Shaping a nanobody against an Hpt domain from Limnobacter

The target, an Hpt domain-containing protein from Limnobacter: MLYDPTEALTRIDNDLELLKMLIGVYLNERETYAHRLTKAYSAADWVELGNAAHNVKGASATIGLEMVREIAETLEKTCRTAPNVPSDKDIQSFQFLYEKLMDRLKQCESAMNQWLSGH

The starting binder, a nanobody: EVQLQASGGGLVQPGGSLRLSCAASGIDFSANVMSWYRQAPGKQREVVATIAQNGSVSYQDSVEGRFTISRDMAKNTVYLQMNSLKPEDTAVYFCNALDRGGGFGRYWGQGTQVTVSS

Here is the predicted structure of the unmutated complex.
Amino acid sequence: MLYDPTEALTRIDNDLELLKMLIGVYLNERETYAHRLTKAYSAADWVELGNAAHNVKGASATIGLEMVREIAETLEKTCRTAPNVPSDKDIQSFQFLYEKLMDRLKQCESAMNQWLSGH
Amino acid sequence: EVQLQASGGGLVQPGGSLRLSCAASGIDFSANVMSWYRQAPGKQREVVATIAQNGSVSYQDSVEGRFTISRDMAKNTVYLQMNSLKPEDTAVYFCNALDRGGGFGRYWGQGTQVTVSS
């Protein structure tokens, strides 16, 4: 389990109830994040994949969900620095990071629910 | 410079409705979490509704189904529609912006009084 929002809490003056609301928002939107990523990846739309990753990065940062934020940031940067016609190596990187991000999106729900139950 | 201007409070009977407004300047709603808080006499300030950067909303249990937070991106204004008001909703209501940027500034509007009494 890798969810520790301690730093995110200090940034909002330890407003626990606000953090709980934001975690709830994230959990309600998680399937939407995953769908946008999958749609972009399946269409080989690397610009949109980068945009979808950027959105996940921002939402994850707000609640201190580092396990998702760091992969989303890497995918965003990878998509945005690739040439217009990506090489086979570029596409392999997109695939690896996309799959890792999707896996982290699955894993984070239980971690956040466990944190909510203990707070 | 961030400025938040809350308005729309007043005196209303139980079961009535009010709409609060918070006009914002110096804020990018796509980069800020916007919230309504309230503080009743002798109580600590509490968050009642929040709208995240992507437009997703969340509510305190005691107001869910009765209050609706919304925003108008073109007017840079956040609203709180309060229906089915109860005496326990009596409080000063504040709007708040949380900037996600590196500075993590939190910004408060002036409060507006809501009084629910027969």

Numbering runs sequentially along each chain. The target site offers a greasy helical surface (Ile12, Leu18, Met21, Leu22, Val25), bordered by Arg11, Glu17, Glu29, Thr62 and a loop carrying Asp13 and Asp15. The binder meets it with all three CDR loops and framework residues Tyr37 and Val47.

All structures and outcomes here are computed predictions, not measurements. Each round makes substitutions in the current lead, the best binder so far, and is judged against it.

Problem, round 1. What is the call on A52V: keep, cut or indifferent?

Solution. Keep; predicted binding improves greatly, and the variant becomes the current lead. In CDR2, Ala52 only grazes target Val25, whereas valine packs against it. The two extra methyl groups probably fill a gap between nonpolar surfaces.

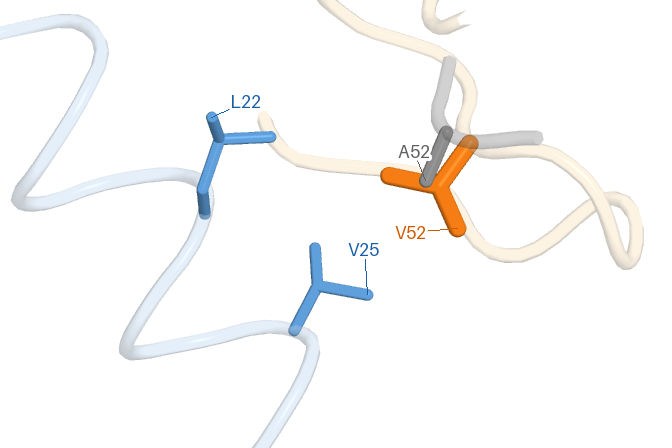
A52V near target Leu22 and Val25, with the old side chain gray, the new one orange and target residues blue. In every panel, a dashed line is a polar contact in that particular model; the text follows the consensus of the predictions, so the two can differ.

Problem, round 2. Would F104Y count as affinity maturation?

Solution. No, predicted affinity stays about flat, and Phe104 remains. This CDR3 ring lies against target Arg11 and Ala61. Tyrosine keeps only the Arg11 contact, and its hydroxyl finds no hydrogen-bond partner on the target.

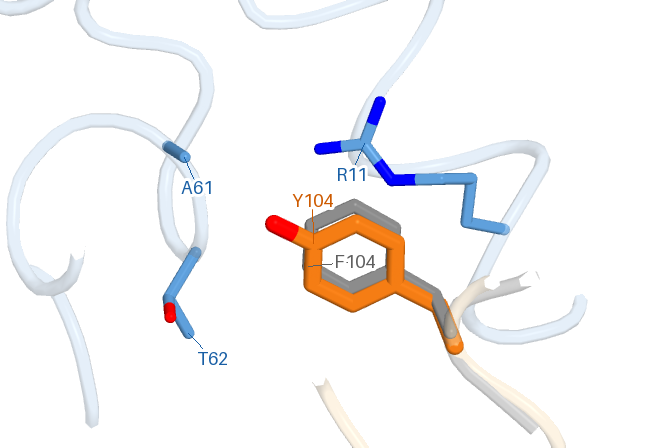
F104Y with target Arg11, Ala61 and Thr62.

Problem, round 3. After S35R and N54D, does the binder attach better?

Solution. No, it is predicted to attach far less well. Ser35 in CDR1 only brushes target Leu18, while arginine forms salt bridges with target Asp13 and Asp15. In CDR2, Asp54 trades asparagine's hydrogen bond to target Glu29 for packing on Val25. The pose shifts, bringing some new packing but costing binder Tyr37 its bond to Asp15 and binder Val47 its hold on Glu17 and Leu18. New salt bridges evidently need not repay a disturbed fit.

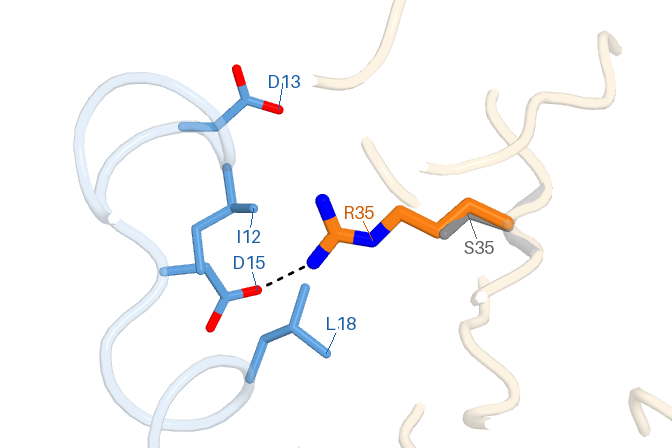
S35R with target Ile12, Asp13, Asp15 and Leu18, the old binder overlaid on the new pose.

Problem, round 4. Is the V57T variant a stronger or a weaker binder?

Solution. Neither; it is predicted to bind about equally, so the lead stands. Both similarly shaped CDR2 residues hardly reach target Val25, which may be why the added polarity matters little.

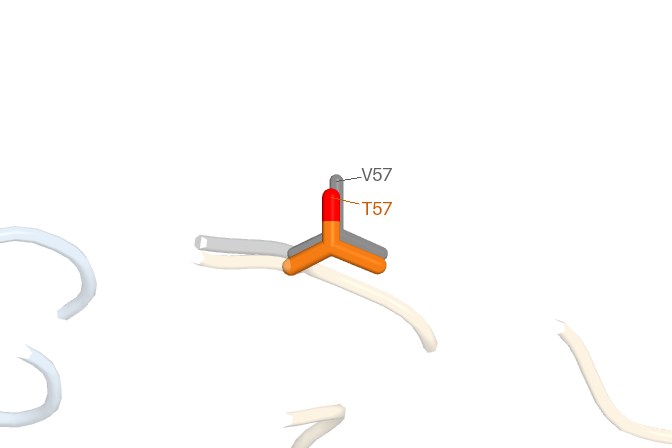
V57T, with no target residue close enough to draw.

Problem, round 5. Keep, cut or indifferent on S56G with S58G?

Solution. Keep; modelled binding improves, and both glycines enter the current lead. Binder Ser56 gives up its hydrogen bond and packing with target Glu29, and Ser58 its packing on target Met21. The glycines only skim the helix, so the contacts do not explain the gain. Perhaps CDR2 settles more easily without these side chains.

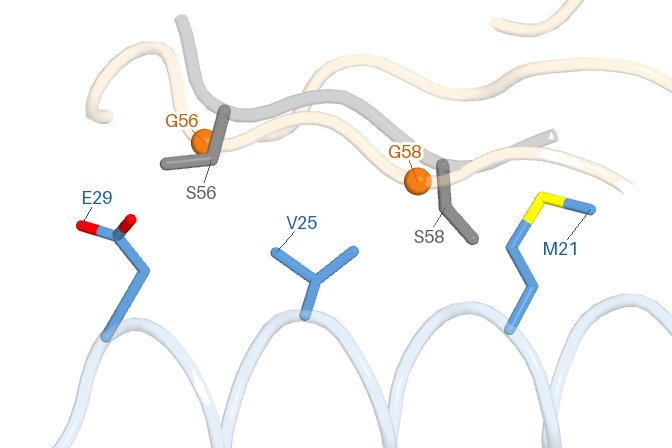
S56G and S58G with target Met21, Val25 and Glu29.

Problem, round 6. Do T50W, N54R, G56H and F104Y together mature affinity?

Solution. No, predicted affinity erodes severely. In the lead, binder Thr50 packs on target Met21, Asn54 bonds to Glu29, Gly56 lies near the helix and Phe104 rests on Arg11. The variant has no reliable pose, so its contacts cannot be read. Three larger CDR2 side chains may simply not fit.

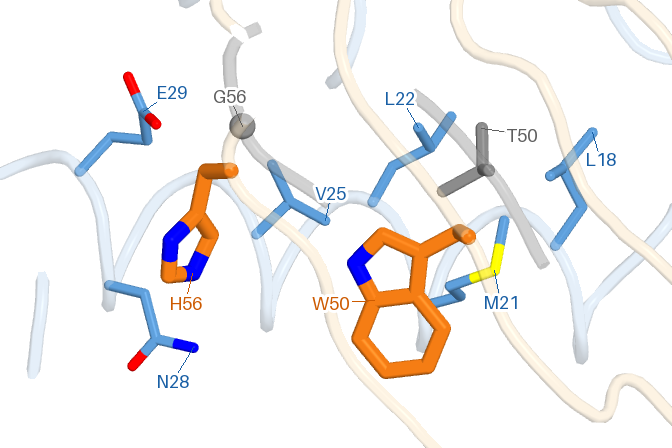
T50W and G56H with target Leu18, Met21, Leu22, Val25, Asn28 and Glu29.

Problem, round 7. Do V33I, V57T, R100T and F104Y help the binder attach?

Solution. Yes, it is predicted to attach better, and all four pass into the current lead. In CDR1, Ile33 packs on target Leu22, which valine only grazed. In CDR3, Thr100 surrenders arginine's hydrogen bonds to target Thr62 and the target Gly58 backbone, while Tyr104 now packs on Thr62 as well as Arg11. Binder Thr57 stays peripheral, and Arg106 loses its packing on target Ile12. V57T and F104Y were each neutral earlier, which hints at the other two or at cooperation, but no single substitution can take the credit.

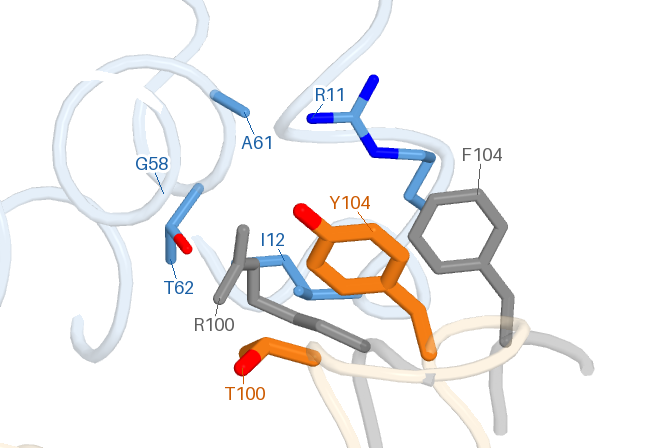
F104Y and R100T with target Arg11, Ile12, Gly58, Ala61 and Thr62.

Problem, round 8. Do Y59L and R106Y make a stronger binder or a weaker one?

Solution. A weaker one, by prediction. Binder position 59 in CDR2 scarcely meets target Met21 either way. Arg106 in CDR3 forms a salt bridge with target Asp15 and a hydrogen bond to the Ile12 backbone. Tyrosine replaces these with packing on Ile12, Asp13 and Leu18, probably a poor trade beside an acidic loop. Binder Tyr104 also leaves target Thr62.

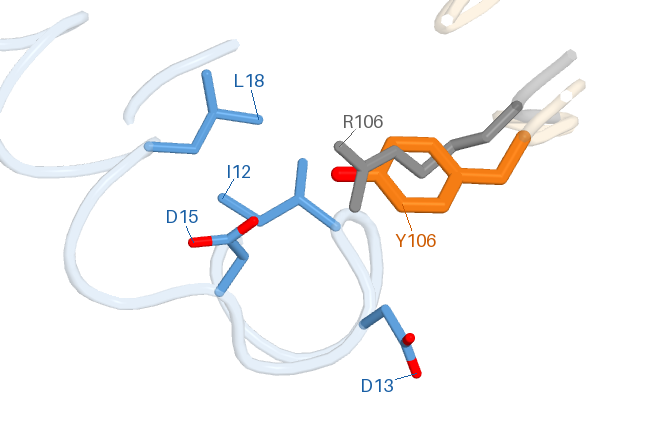
R106Y with target Ile12, Asp13, Asp15 and Leu18.

Problem, round 9. What is the call on G58H with Y104F?

Solution. Cut; predicted binding worsens. Binder His58 presses on target Gly24 and Val25, where glycine made little contact. Phe104 retains tyrosine's contacts with target Arg11 and Thr62, and the two rings were interchangeable in round 2, so crowding by histidine is the likelier cause.

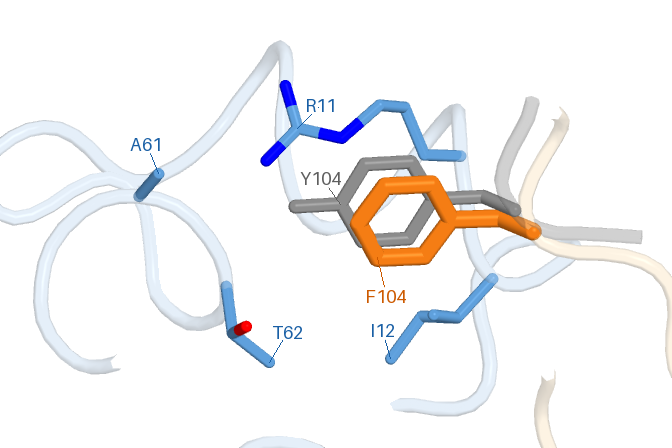
Y104F with target Arg11, Ile12, Ala61 and Thr62.

Problem, round 10. Would V52L with Y104W be an affinity-maturing change?

Solution. No, it lowers predicted affinity. Binder Leu52 reaches target Leu22 in addition to Val25, while Trp104 keeps target Arg11 but loses Thr62. Either side chain may be too large for its place.

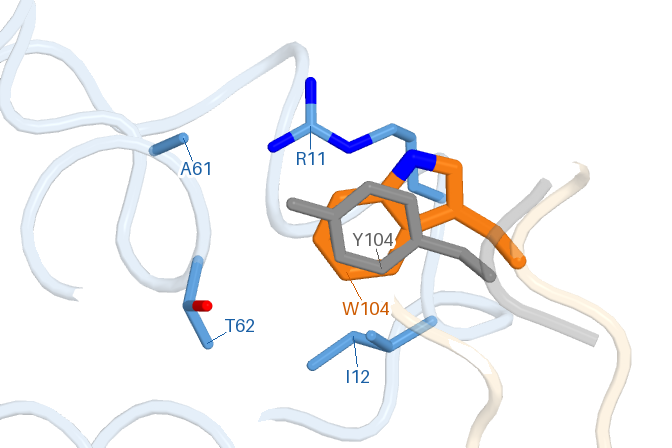
Y104W with target Arg11, Ile12, Ala61 and Thr62.

Problem, round 11. With V52I and R106N, does the binder hold on better?

Solution. No, it is expected to hold less well. Ile52 packs on target Val25 as valine does. Short, neutral Asn106 bonds to target Asp13 but gives up the Asp15 salt bridge and the Ile12 backbone bond, a plausible source of the decline. Binder Asn54 and Tyr104 also lose target Glu29 and Thr62, respectively.

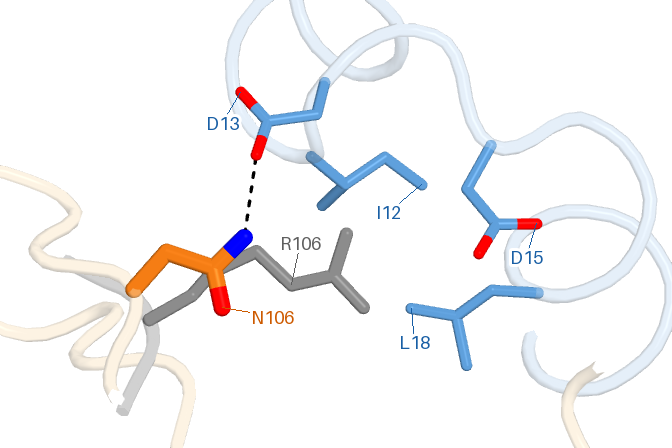
R106N with target Ile12, Asp13, Asp15 and Leu18.

Problem, round 12. Stronger or weaker: the variant with T50I, T57N, G58D and L98G?

Solution. Far weaker, in the prediction. Binder Ile50 adds target Leu22 to its Met21 contact, Asn57 stays marginal, and Asp58 puts a charge against nonpolar Met21. In CDR3, Gly98 abandons leucine's packing on target Ile12. Binder Arg106 loses both polar links, and Tyr104 slips off target Thr62. The damage may well have several sources.

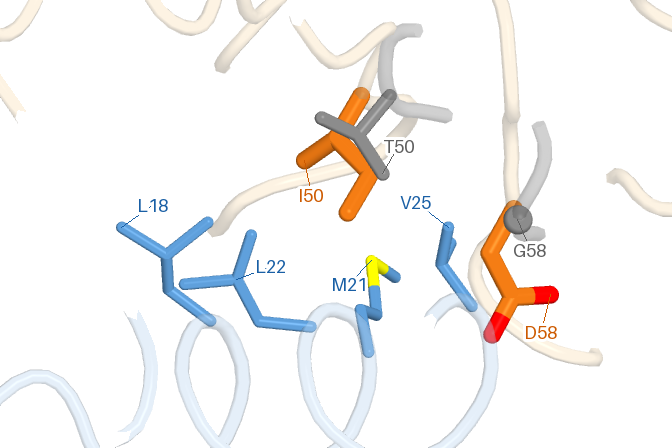
T50I and G58D with target Leu18, Met21, Leu22 and Val25.

Problem, round 13. Should S35T, Y59D, L98M and T100S be kept, cut or met with indifference?

Solution. Cut; computed binding worsens. Binder positions 35, 59 and 100 still only brush target Leu18, Met21 and Thr62, respectively, and Met98 packs on Ile12 as leucine does. Binder Tyr104 loses Thr62, but Ile33 gains it and Arg106 packs on Ile12. These small shifts offer no clear explanation.

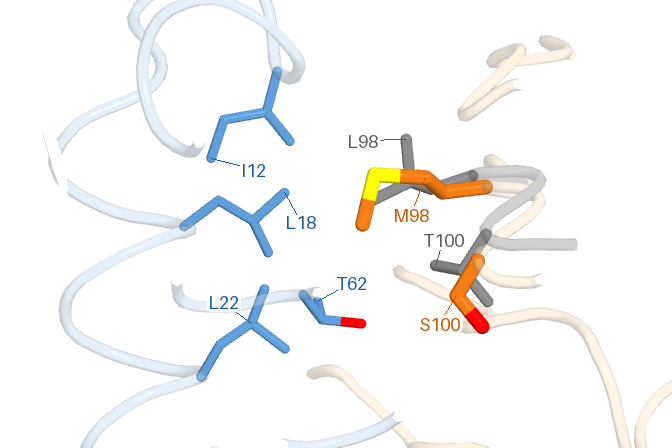
L98M and T100S with target Ile12, Leu18, Leu22 and Thr62.

Problem, round 14. Is affinity matured by N54F, G58I, Y59I and L98I?

Solution. No, predicted affinity falls sharply. Binder Phe54 trades the hydrogen bond to target Glu29 for packing on target Asn55, Gly58 and Ala59. Binder Ile58 wedges against target Met21, Gly24 and Val25, while Ile59 stays marginal and Ile98 keeps target Ile12. Despite new contacts elsewhere, binder Thr50 comes off Met21 and Tyr104 off Thr62, suggesting that the added bulk displaces existing packing.

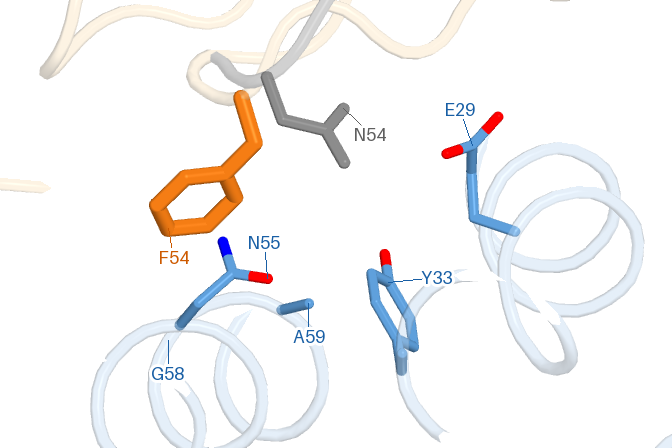
N54F with target Glu29, Tyr33, Asn55, Gly58 and Ala59.

Problem, round 15. Does the binder attach better after T57S and Y104D?

Solution. No, modelled attachment is poorer. Binder position 57 remains at the fringe of target Val25. Asp104 makes no lasting contact, whereas tyrosine covers target Arg11 and Thr62. Although aspartate might seem a natural partner for arginine, a broad ring appears to serve better here.

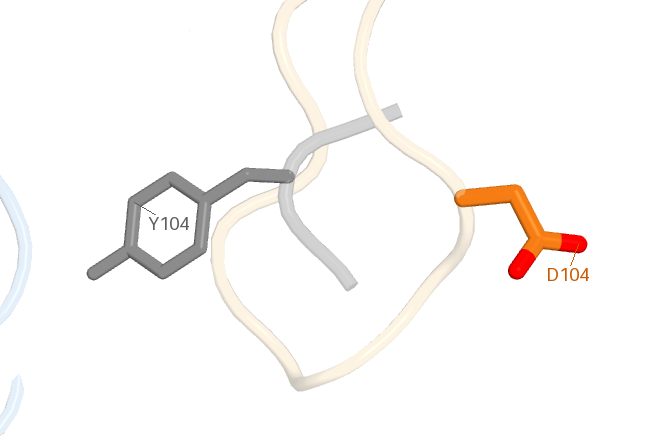
Y104D, with the old binder overlaid on the new pose and no target residue close enough to draw.

Problem, round 16. Which describes the T57V and R106Y variant, stronger or weaker?

Solution. Weaker, as predicted binding goes. Binder Val57 hardly reaches target Val25, like the threonine it replaces. Tyr106 packs on target Ile12 and Asp13 without arginine's salt bridge or backbone bond, and binder Tyr104 again loses target Thr62. Since valine and threonine were equivalent in round 4, losing the arginine is the probable cause.

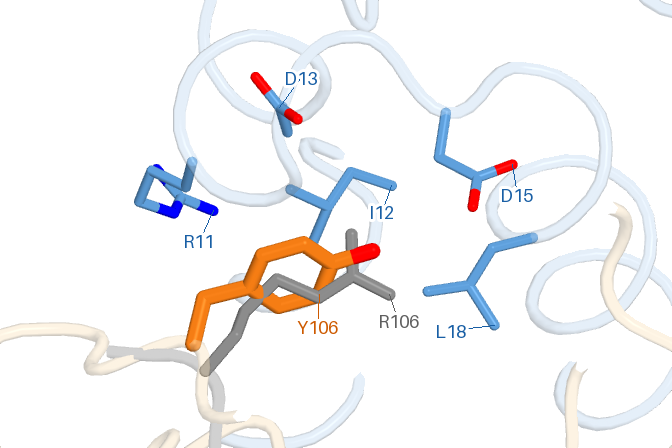
R106Y with target Arg11, Ile12, Asp13, Asp15 and Leu18.

Problem, round 17. Keep, cut or indifferent on I33W, S35N, G58S and T100I?

Solution. Cut; predicted binding is much worse. Binder Trp33 spreads beyond target Leu22 to Ala59, Thr62 and Ile63, and Ile100 also packs on Thr62, while binder Tyr104 loses it. Binder Ser58 returns to target Met21, and Asn35 only grazes Leu18. Crowding around Thr62 could explain why more contact does not help.

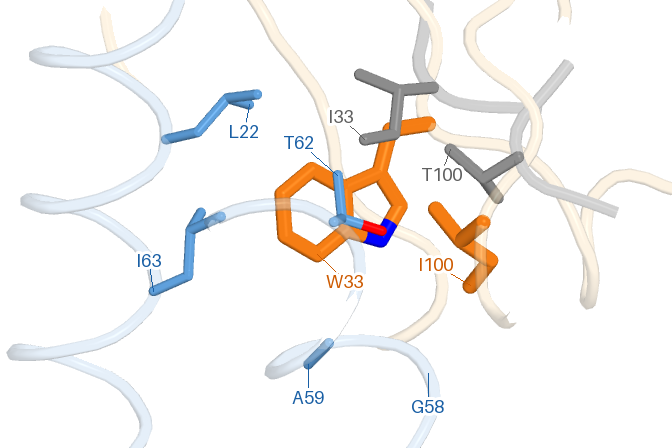
I33W and T100I with target Leu22, Gly58, Ala59, Thr62 and Ile63.

Problem, round 18. Would V52Y with G58R mature affinity?

Solution. No, predicted affinity drops steeply. Binder Val52 and Gly58 both sit by target Val25, and with tyrosine and arginine there, no trustworthy pose emerges. That is consistent with limited room between CDR2 and this helix.

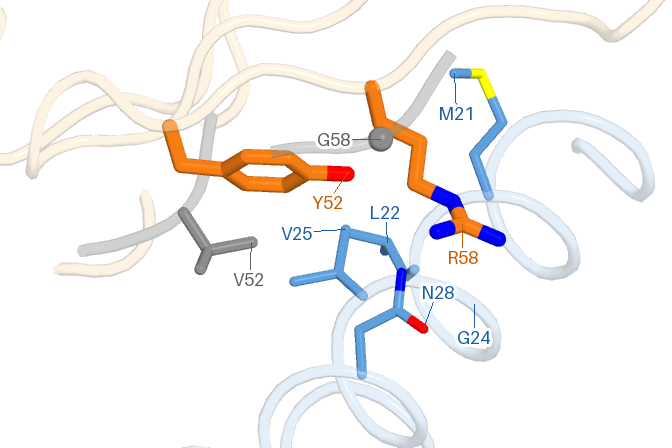
V52Y and G58R with target Met21, Leu22, Gly24, Val25 and Asn28.

Problem, round 19. Does N54D make the binder attach better?

Solution. No, it is predicted to attach about as before, and the lead is unchanged. Asparagine's hydrogen bond to target Glu29 gives way to a like charge nearby, perhaps offset by a new bond to target Asn55. This points to S35R as the main trouble in round 3, although that round used an earlier lead.

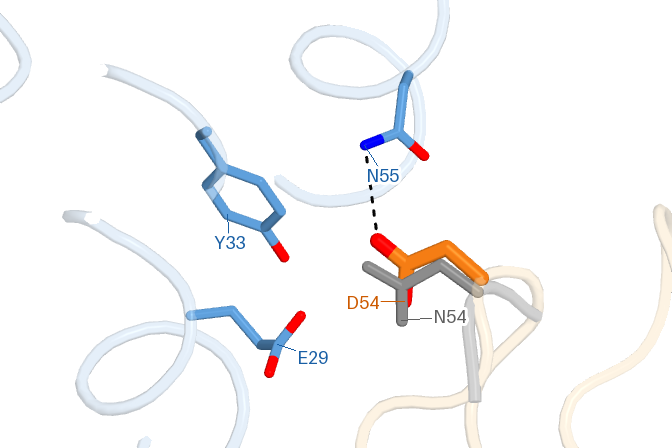
N54D with target Glu29, Tyr33 and Asn55.

The best design is the lead from round 7, carrying V33I, A52V, S56G, V57T, S58G, R100T and F104Y. Its modelled interface is confident, and it is predicted to bind far better than the starting nanobody.

Its sequence: EVQLQASGGGLVQPGGSLRLSCAASGIDFSANIMSWYRQAPGKQREVVATIVQNGGTGYQDSVEGRFTISRDMAKNTVYLQMNSLKPEDTAVYFCNALDTGGGYGRYWGQGTQVTVSS

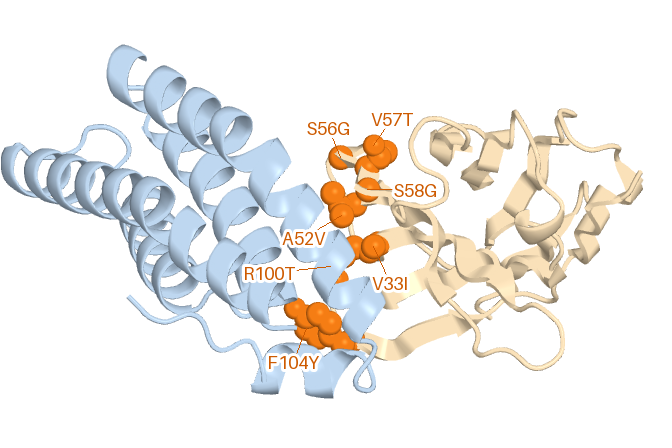
The final complex, with the target pale blue, the binder pale orange and side chains that differ from the start as orange spheres.

The predictions favor modest nonpolar side chains on the target's greasy surface. The clearest case is binder Val52 on target Val25, joined by Ile33 on Leu22, Leu98 on Ile12, and Thr50 and Val47 on Met21. At the target's acidic loop, they favor binder Arg106, whose reach and charge engage Asp15 and the Ile12 backbone, with binder Tyr37 also bonding to Asp15. Binder position 104 suits tyrosine or phenylalanine against target Arg11.

The favored CDR2 stays slim, with glycine at binder positions 56 and 58. Position 54 accepts asparagine or aspartate, and 57 valine or threonine. The things to avoid appear to be bulk at binder positions 33, 50, 52, 56 and 58, arginine at 35, and losing Arg106 or the ring at 104, though these warnings come from combined substitutions. On this target, extra contacts often accompany weaker predicted binding, so a close fit seems to matter more.